The target is a VapC family toxin from a type II toxin–antitoxin system in an unclassified Devosia, and the sequence used may cover just one domain of the protein. Its site is a mostly helical surface with adjoining loops, where nonpolar side chains lie among charged ones and exposed backbone. All effects on binding described here come from a model that predicts structures, as do the structures themselves, and none has been measured in a laboratory.

Target sequence: MARFLLDTNAVSEFRRRDSMDSNFVAWARSVSATDFAISVLTRFELEARFARLNRRDPEQAARVRHWIDTFVTPTFADATFPITEAIALRCAPMHVPDKRPVIDSLIAATALEHRLIVVTRNEADFSGLGVDLLNPWLA

Starting binder, a 69-residue minibinder: MTEEQAALQFHPLKTKLLGHIERIRRNGPDPRLRRYIAQIHRVLRQYNRDYPDDEEIRRVYERASEALR

Here is the predicted structure of the unmutated complex.
């Protein structure tokens, strides 16, 4: 059963080969990949990033497409959480009193609904939402 | 393949594969799990070609092949 909900930057670190963060690698080695999950919104963000890159640099985009198809898709096929009505209802109060980025709040609501730890480099993006956070870039 | 690359790319796929195989062993045939295994098997074929002297990659690729028979 999954324990960790990886945000888009955390998933993208698996793509880096030459400049991988050593703390992230140590964490990834210390846990099982059966503990990893993503949101459908992370799949959306990766595909959107690919589409934008493909307009300006098709050769680099082809490398991203290859990585998505050979790593992201097969690794998370069984562990991609949809945005359900329950998640949307949990998320709605997070936007009061202050506006928040919609994607981050839906990821947080997903983690709360399924009792997952959000893995992120940017803890401030999730501050105050009541979700458990892990930042493996910090030793 | 470096140890970091193996930890971030090959070993997660191996772990997912073995998990799917174990769920089929425990709970019986499942077409969805078989599709997941087939997806991973295609990628492992490329690993096996790219690293032909790596015994672990070969063993894991053979395990996936057996599960699909």
């Amino acid at each position: 059963m999954a324990r960790f909900l990886l945000d888009t930057n955390a998933v993208s670190e698996f793509r880096r080969r030459d400049s991988m963060d050593s703390n992230f690698v140590a964490w990834a080695r210390s846990v099982s990949a059966t503990d990893f999950a993503i949101s459908v919104l992370t799949r959306f963000e990766l595909e959107a990033r690919f589409a934008r890159l493909n307009r300006r640099d098709p050769e680099q985009a082809a490398r991203v497409r290859h990585w998505i198809d050979t790593f992201v898709t097969p690794t998370f096929a069984d562990a991609t959480f949809p945005i359900t009505e329950a998640i949307a209802l949990r998320c709605a109060p997070m936007h009061v009193p202050d506006k928040r980025p919609v994607i981050d709040s839906l990821i947080a609501a997903t983690a709360l609904e399924h009792r997952l730890i959000v893995v992120t480099r940017n803890e401030a993006d999730f501050s105050g939402l009541g979700v458990d956070l892990l930042n493996p870039w910090l030793a | 393949m470096t140890e970091e690359q193996a930890a971030l790319q090959f070993h997660p796929l191996k772990t997912k594969l073995l998990g799917h195989i174990e769920r089929i062993r425990r709970n019986g045939p499942d077409p969805r799990l078989r599709r997941y295994i087939a997806q991973i098997h295609r990628v492992l074929r490329q690993y096996n070609r790219d690293y032909p002297d790596d015994e672990e990659i070969r063993r894991v690729y053979e395990r996936a092949s057996e599960a699909l028979r």

The binder's first helix runs past target Phe14, Met20, Ala33, Phe71 and Asp78, while its second lies by target Thr70 and Ala77. Residues belong to the binder unless labelled as the target's. Each candidate is built on and compared with the reference, the best design so far, which at first is the starting binder.

For this binder, lysine in place of Leu8 is predicted to hinder binding severely. Leucine sits in the first helix against target Phe14, Met20 and Val25, whereas the lysine variant has no reliable bound arrangement. Burying a charge in this greasy patch is probably too costly.

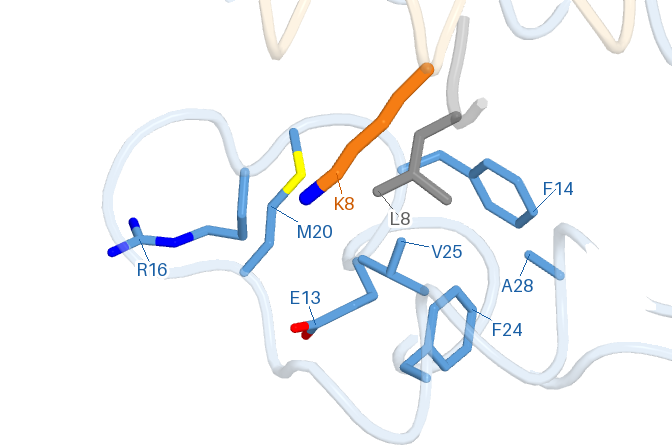
Lysine in place of Leu8, overlaid on the earlier pose near target Phe14, Met20 and Val25, with the old side chain gray, the new one orange and target residues blue. Here and below, any dashes link polar atoms that lie close in one sampled model; the text goes by what most predictions agree on, which may be fewer bonds.

Were the binder to take on glutamine in place of Thr15, the expected result would be an improvement in binding. Threonine only rests against target Ala33. Glutamine keeps that contact, reaches target Ser32 and hydrogen-bonds to the Ala33 backbone, so a longer side chain ending in an amide seems to suit this exposed stretch. This candidate becomes the reference.

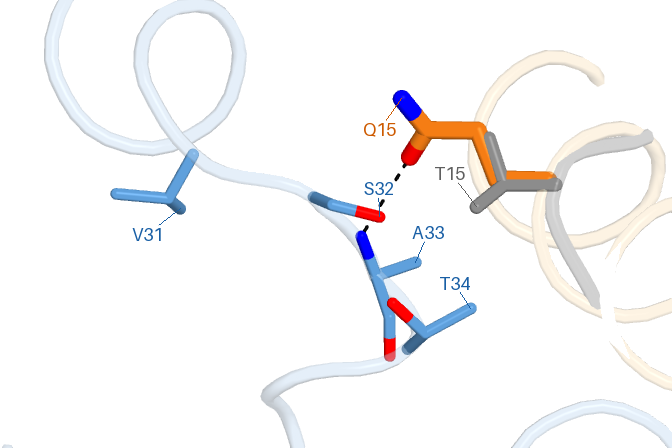
Glutamine in place of Thr15, beside target Ser32 and Ala33.

For binding to the target, isoleucine in place of Val43 is modelled as detrimental. Valine, in the second helix, touches target Thr70, and the larger isoleucine adds target Pro74. Gln39 also settles against that proline, while Glu4 loses target Met20. These shifts do not clearly explain the setback, and the reference stands.

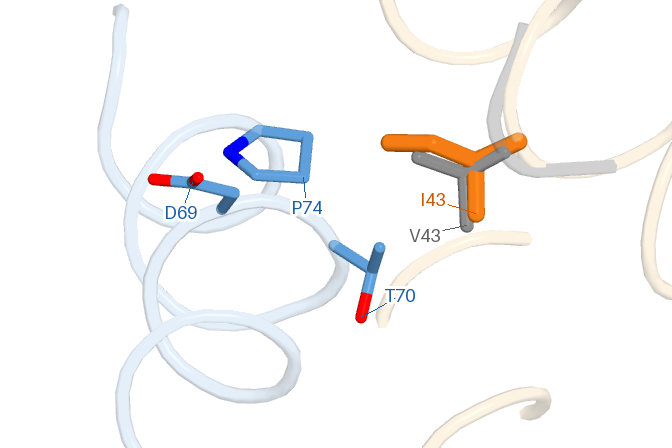
Isoleucine in place of Val43, near target Thr70 and Pro74.

With threonine in place of Gln39, the complex shows greatly impaired binding in the prediction. Glutamine only grazes target Thr73, Pro74 and Ala77, yet with threonine the model cannot place the binder with confidence. Such light contacts explain little, although threonine's branching next to the backbone may suit the second helix poorly.

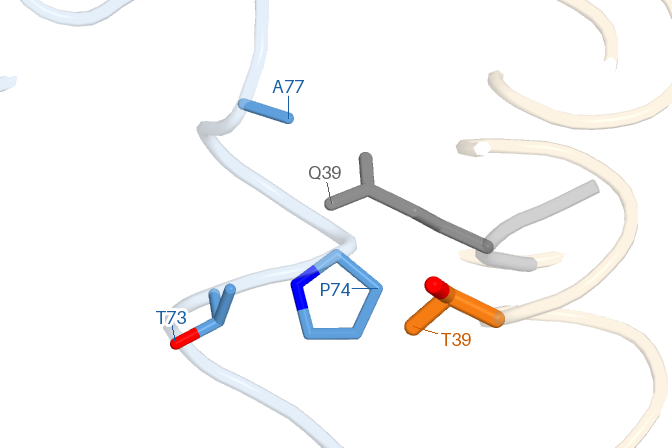
Threonine in place of Gln39, near target Thr73, Pro74 and Ala77.

With the reference as the baseline, lysine in place of Arg25 keeps predicted affinity about level. Neither residue has a lasting contact with the target, and both are positively charged, so the interface presumably has little to register. Arginine stays.

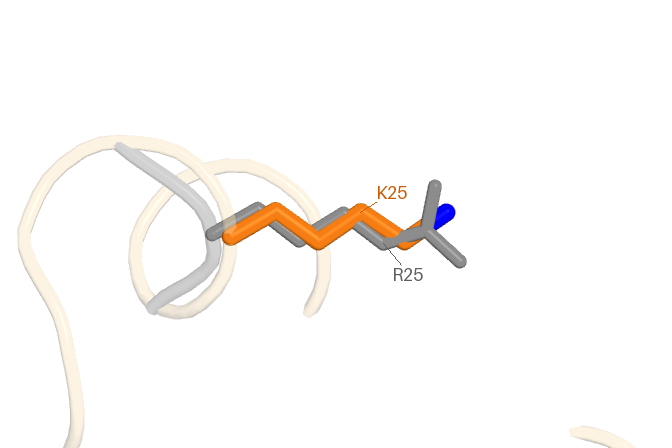
Lysine in place of Arg25, with no target residue close enough to draw.

The variant with arginine in place of His20 is computed to be a far worse binder than the reference. Histidine lies against target Asp78, and arginine might seem a natural partner for that acid, but no dependable complex emerges. The longer side chain may crowd a spot where Lys16 already pairs with the same aspartate.

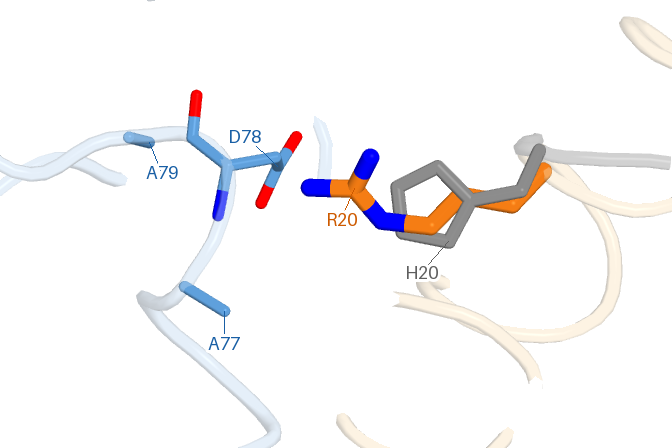
Arginine in place of His20, overlaid on the earlier pose near target Ala77, Asp78 and Ala79.

For this binder, combining isoleucine in place of Gln9, valine in place of Pro12 and isoleucine in place of Val43 is predicted to help binding. Position 9 keeps target Phe71 but gives up a hydrogen bond to the backbone of target Phe14, which Gln5 now supplies. Val12 retains the proline's contacts with target Ala33 and Phe71 and adds target Thr75, while Ile43 again reaches target Pro74. Removing a proline may also steady the first helix, though no single edit can be credited. All three pass into the new reference.

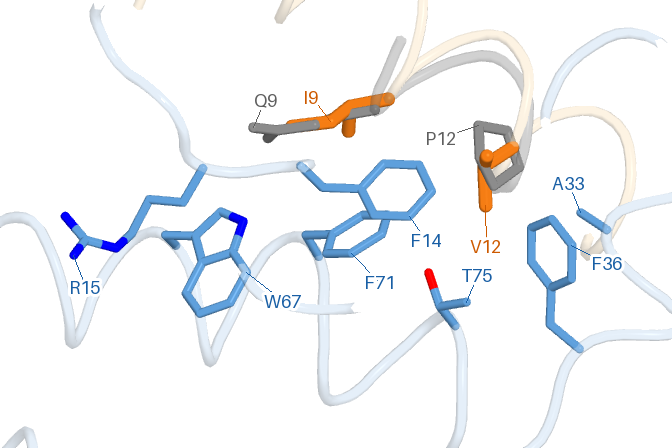
Valine in place of Pro12 and isoleucine in place of Gln9, near target Phe14, Ala33, Phe71 and Thr75.

Were the binder to take on threonine in place of Glu4, glutamate in place of Lys16 and methionine in place of Arg23, the expected result would be a large loss of binding. In the reference, Glu4 touches target Met20, Lys16 and Arg23 both form salt bridges with target Asp78, and Lys16 hydrogen-bonds to the backbone of target Thr75. The variant has no trustworthy pose. Removing both positive partners and setting an acid beside the aspartate is a plausible cause, but the edits are not tested separately.

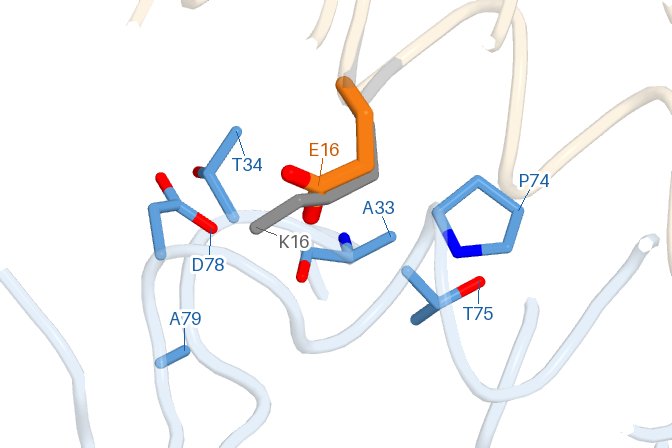
Glutamate in place of Lys16, overlaid on the earlier pose near target Thr75 and Asp78.

For binding to the target, lysine in place of His11 is modelled as strongly detrimental. Histidine leans on target Arg29, whereas lysine hydrogen-bonds to the backbone of target Ala28, Arg29 and Val31. Nearby, Glu4 and Gln5 change partners, leaving target Met20, Phe14 and Arg15. The new bonds may come at the price of displacing the start of the helix.

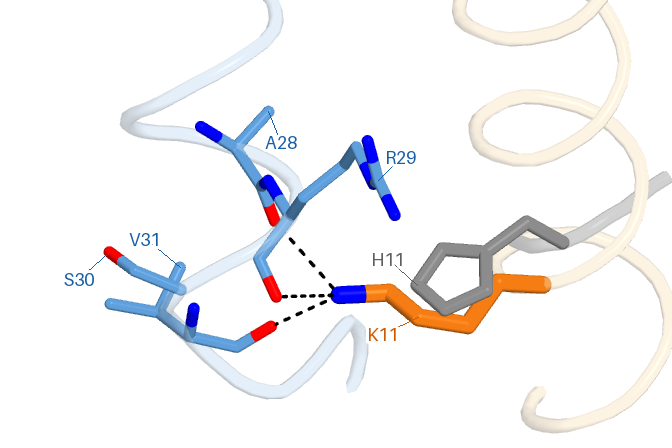
Lysine in place of His11, beside target Ala28, Arg29 and Val31.

With alanine in place of Met1, proline in place of Glu4 and histidine in place of Arg23, the complex shows much weaker predicted binding. None of the new residues holds a steady contact. Gone are the brush of Met1 against target Arg17, the contact of Glu4 with target Met20 and the Arg23 salt bridge, and His20 also leaves target Asp78. Both ends of the first helix appear to loosen, so the blame cannot be assigned to one edit.

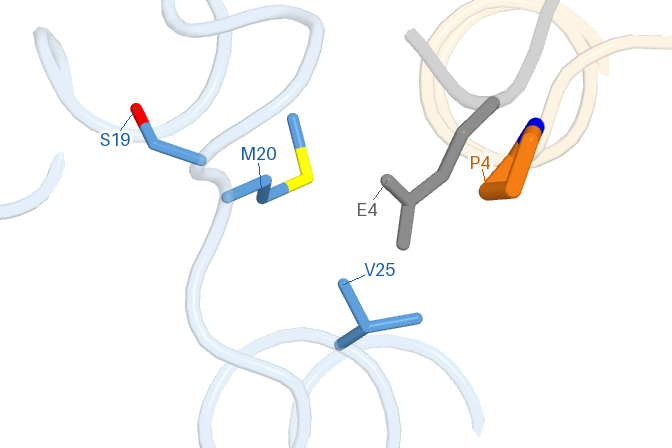
Proline in place of Glu4, near target Ser19, Met20 and Val25.

Against the reference, phenylalanine in place of Leu13, valine in place of Ile40 and valine in place of Ile43 together lower computed affinity. Phe13 adds target Phe71 to the leucine's contact with target Pro74, and both valines keep their predecessors' partners. Val12, however, loses target Phe71. The bulky ring may intrude on its neighbour, or the smaller valines may fill space less well.

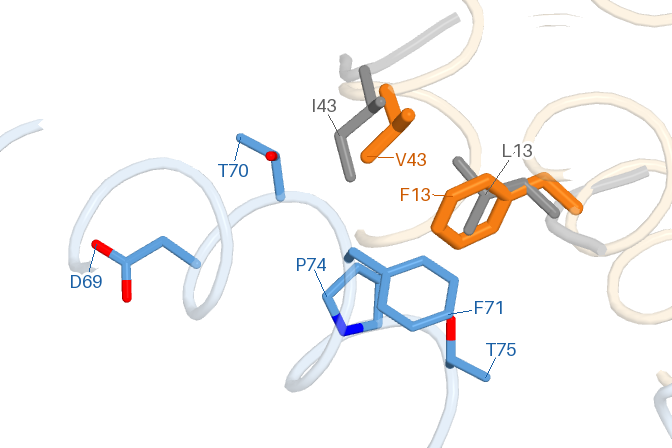
Phenylalanine in place of Leu13 and valine in place of Ile43, near target Thr70, Phe71 and Pro74.

The variant with glutamine in place of Ile9 is predicted to be a better binder than the reference. Returning to the starting residue keeps the contact with target Phe71 and restores the hydrogen bond to the backbone of target Phe14, which isoleucine's side chain cannot make. Gln5 moves on to bond with the backbone of target Arg16 and touch target Met20. The earlier three-edit gain therefore probably came despite Ile9. This candidate is the new reference.

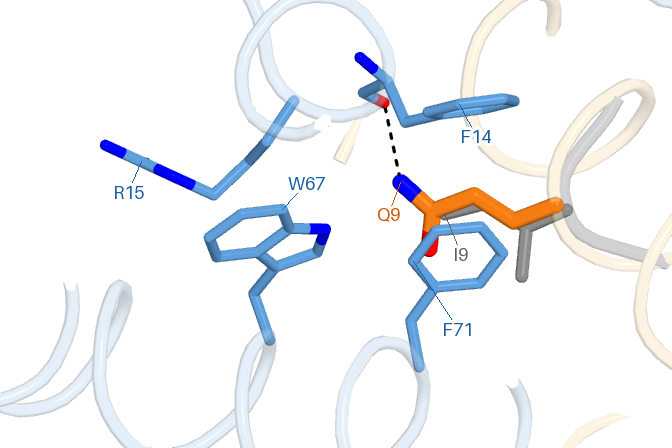
Glutamine in place of Ile9, near target Phe14 and Phe71.

For this binder, asparagine in place of Gln15 is roughly neutral for modelled binding. The shorter amide loses target Ser32 but still touches target Ala33 and bonds to its backbone. That bond, which the original threonine lacks, seems to matter more than the extra reach. Glutamine is retained.

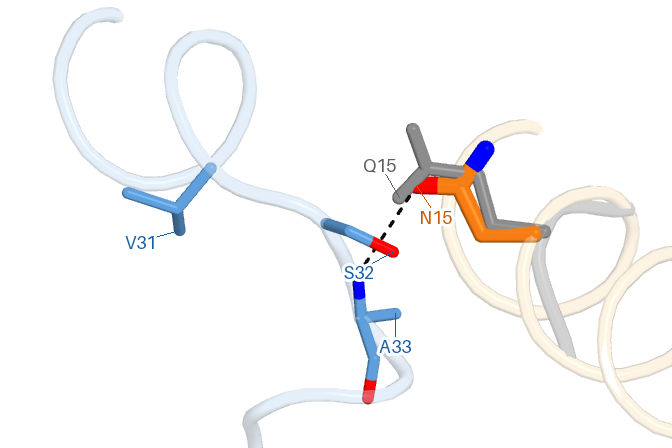
Asparagine in place of Gln15, beside target Ser32 and Ala33.

Were the binder to take on alanine in place of Ile40, the expected result would be a loss of binding. Isoleucine just brushes target Pro74, and alanine has no persistent contact, while Leu13 picks up target Phe71. With so little direct contact at stake, the larger side chain may serve mainly to brace the binder's helices.

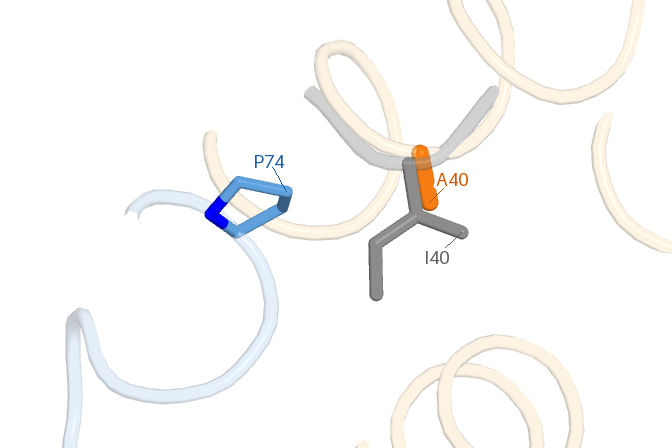
Alanine in place of Ile40, near target Pro74.

For binding to the target, the combination of aspartate in place of Glu4, tyrosine in place of Leu13 and alanine in place of Ile40 is computed to be highly detrimental. The shorter Asp4 scarcely reaches target Met20, Tyr13 gains no partner beyond target Pro74, Ala40 falls out of contact, and Val12 loses target Thr75. The drop exceeds that of Ala40 alone, suggesting an added cost from one or both of the other edits.

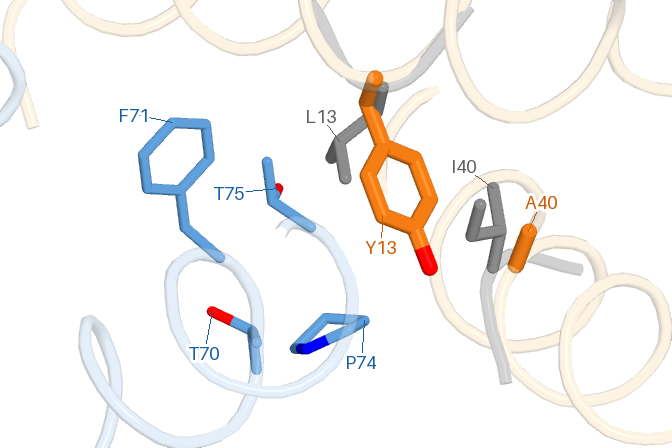
Tyrosine in place of Leu13 and alanine in place of Ile40, near target Phe71, Pro74 and Thr75.

With serine in place of Ala7, glutamine in place of Leu8 and phenylalanine in place of Leu13, the complex shows severely impaired binding in the prediction. In the reference, Ala7 skims target Arg29, Leu8 nestles against target Phe14, Met20 and Arg29, and Leu13 meets target Pro74. The variant cannot be placed reliably. A polar residue at position 8 is a likely contributor, as with lysine earlier, though the other edits may share the blame.

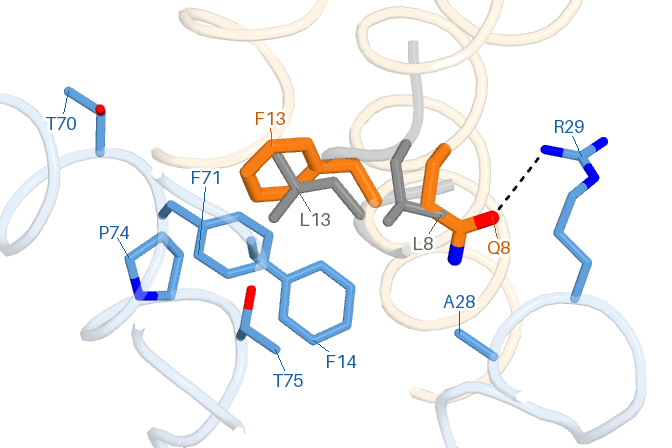
Glutamine in place of Leu8 and phenylalanine in place of Leu13, overlaid on the earlier pose near target Phe14, Arg29, Phe71 and Pro74.

Relative to the reference, proline in place of Ile40 sharply lowers predicted affinity. Proline makes fuller contact with target Pro74 than isoleucine does, and Leu13 gains target Phe71. But proline lacks the backbone NH that a helix needs and probably distorts the second one. Together with the alanine result, this points to a structural role for Ile40.

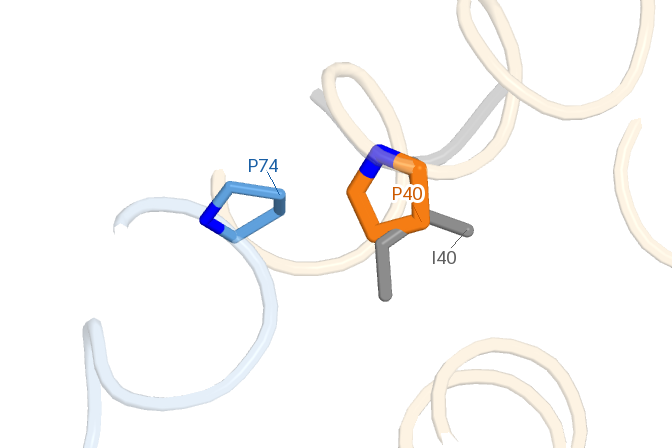
Proline in place of Ile40, near target Pro74.

The best design overall is the reference reached by restoring Gln9. It differs from the start by valine in place of Pro12, glutamine in place of Thr15 and isoleucine in place of Val43. Its interface is modelled with confidence, and it is predicted to bind far better than the starting binder.

Final sequence: MTEEQAALQFHVLKQKLLGHIERIRRNGPDPRLRRYIAQIHRILRQYNRDYPDDEEIRRVYERASEALR

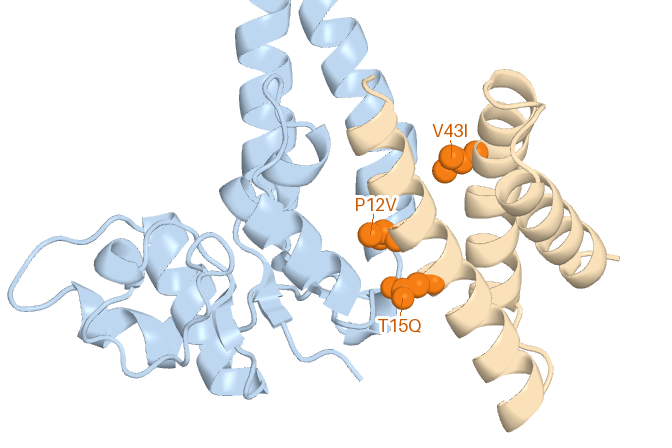
The whole final complex, with the target pale blue, the binder pale orange and the side chains that differ from the start as orange spheres.

The predictions favor a first helix that carries most of the interface, with nonpolar side chains on the target's greasy patches: Leu8 against target Phe14 and Met20, Val12 among target Phe14, Ala33, Phe71 and Thr75, and Leu13 on target Pro74. They favor amides facing exposed target backbone, with glutamine at position 9 and glutamine or asparagine at 15, and they retain Lys16, His20 and Arg23 around target Asp78. In the second helix they favor Gln39 and Ile40 despite their slight contacts. Ile43 is a setback alone and appears in improved designs only alongside Val12, which is itself never tested singly.

The predictions argue against charged or polar residues at position 8, lysine at 11, arginine at 20, threonine at 39, and alanine or proline at 40. On the weaker evidence of combined edits, they also discourage aromatic rings at 13, replacing Glu4 and removing the positive charges beside target Asp78. Added contacts alone are a poor guide, since several candidates gain them and still lose predicted affinity.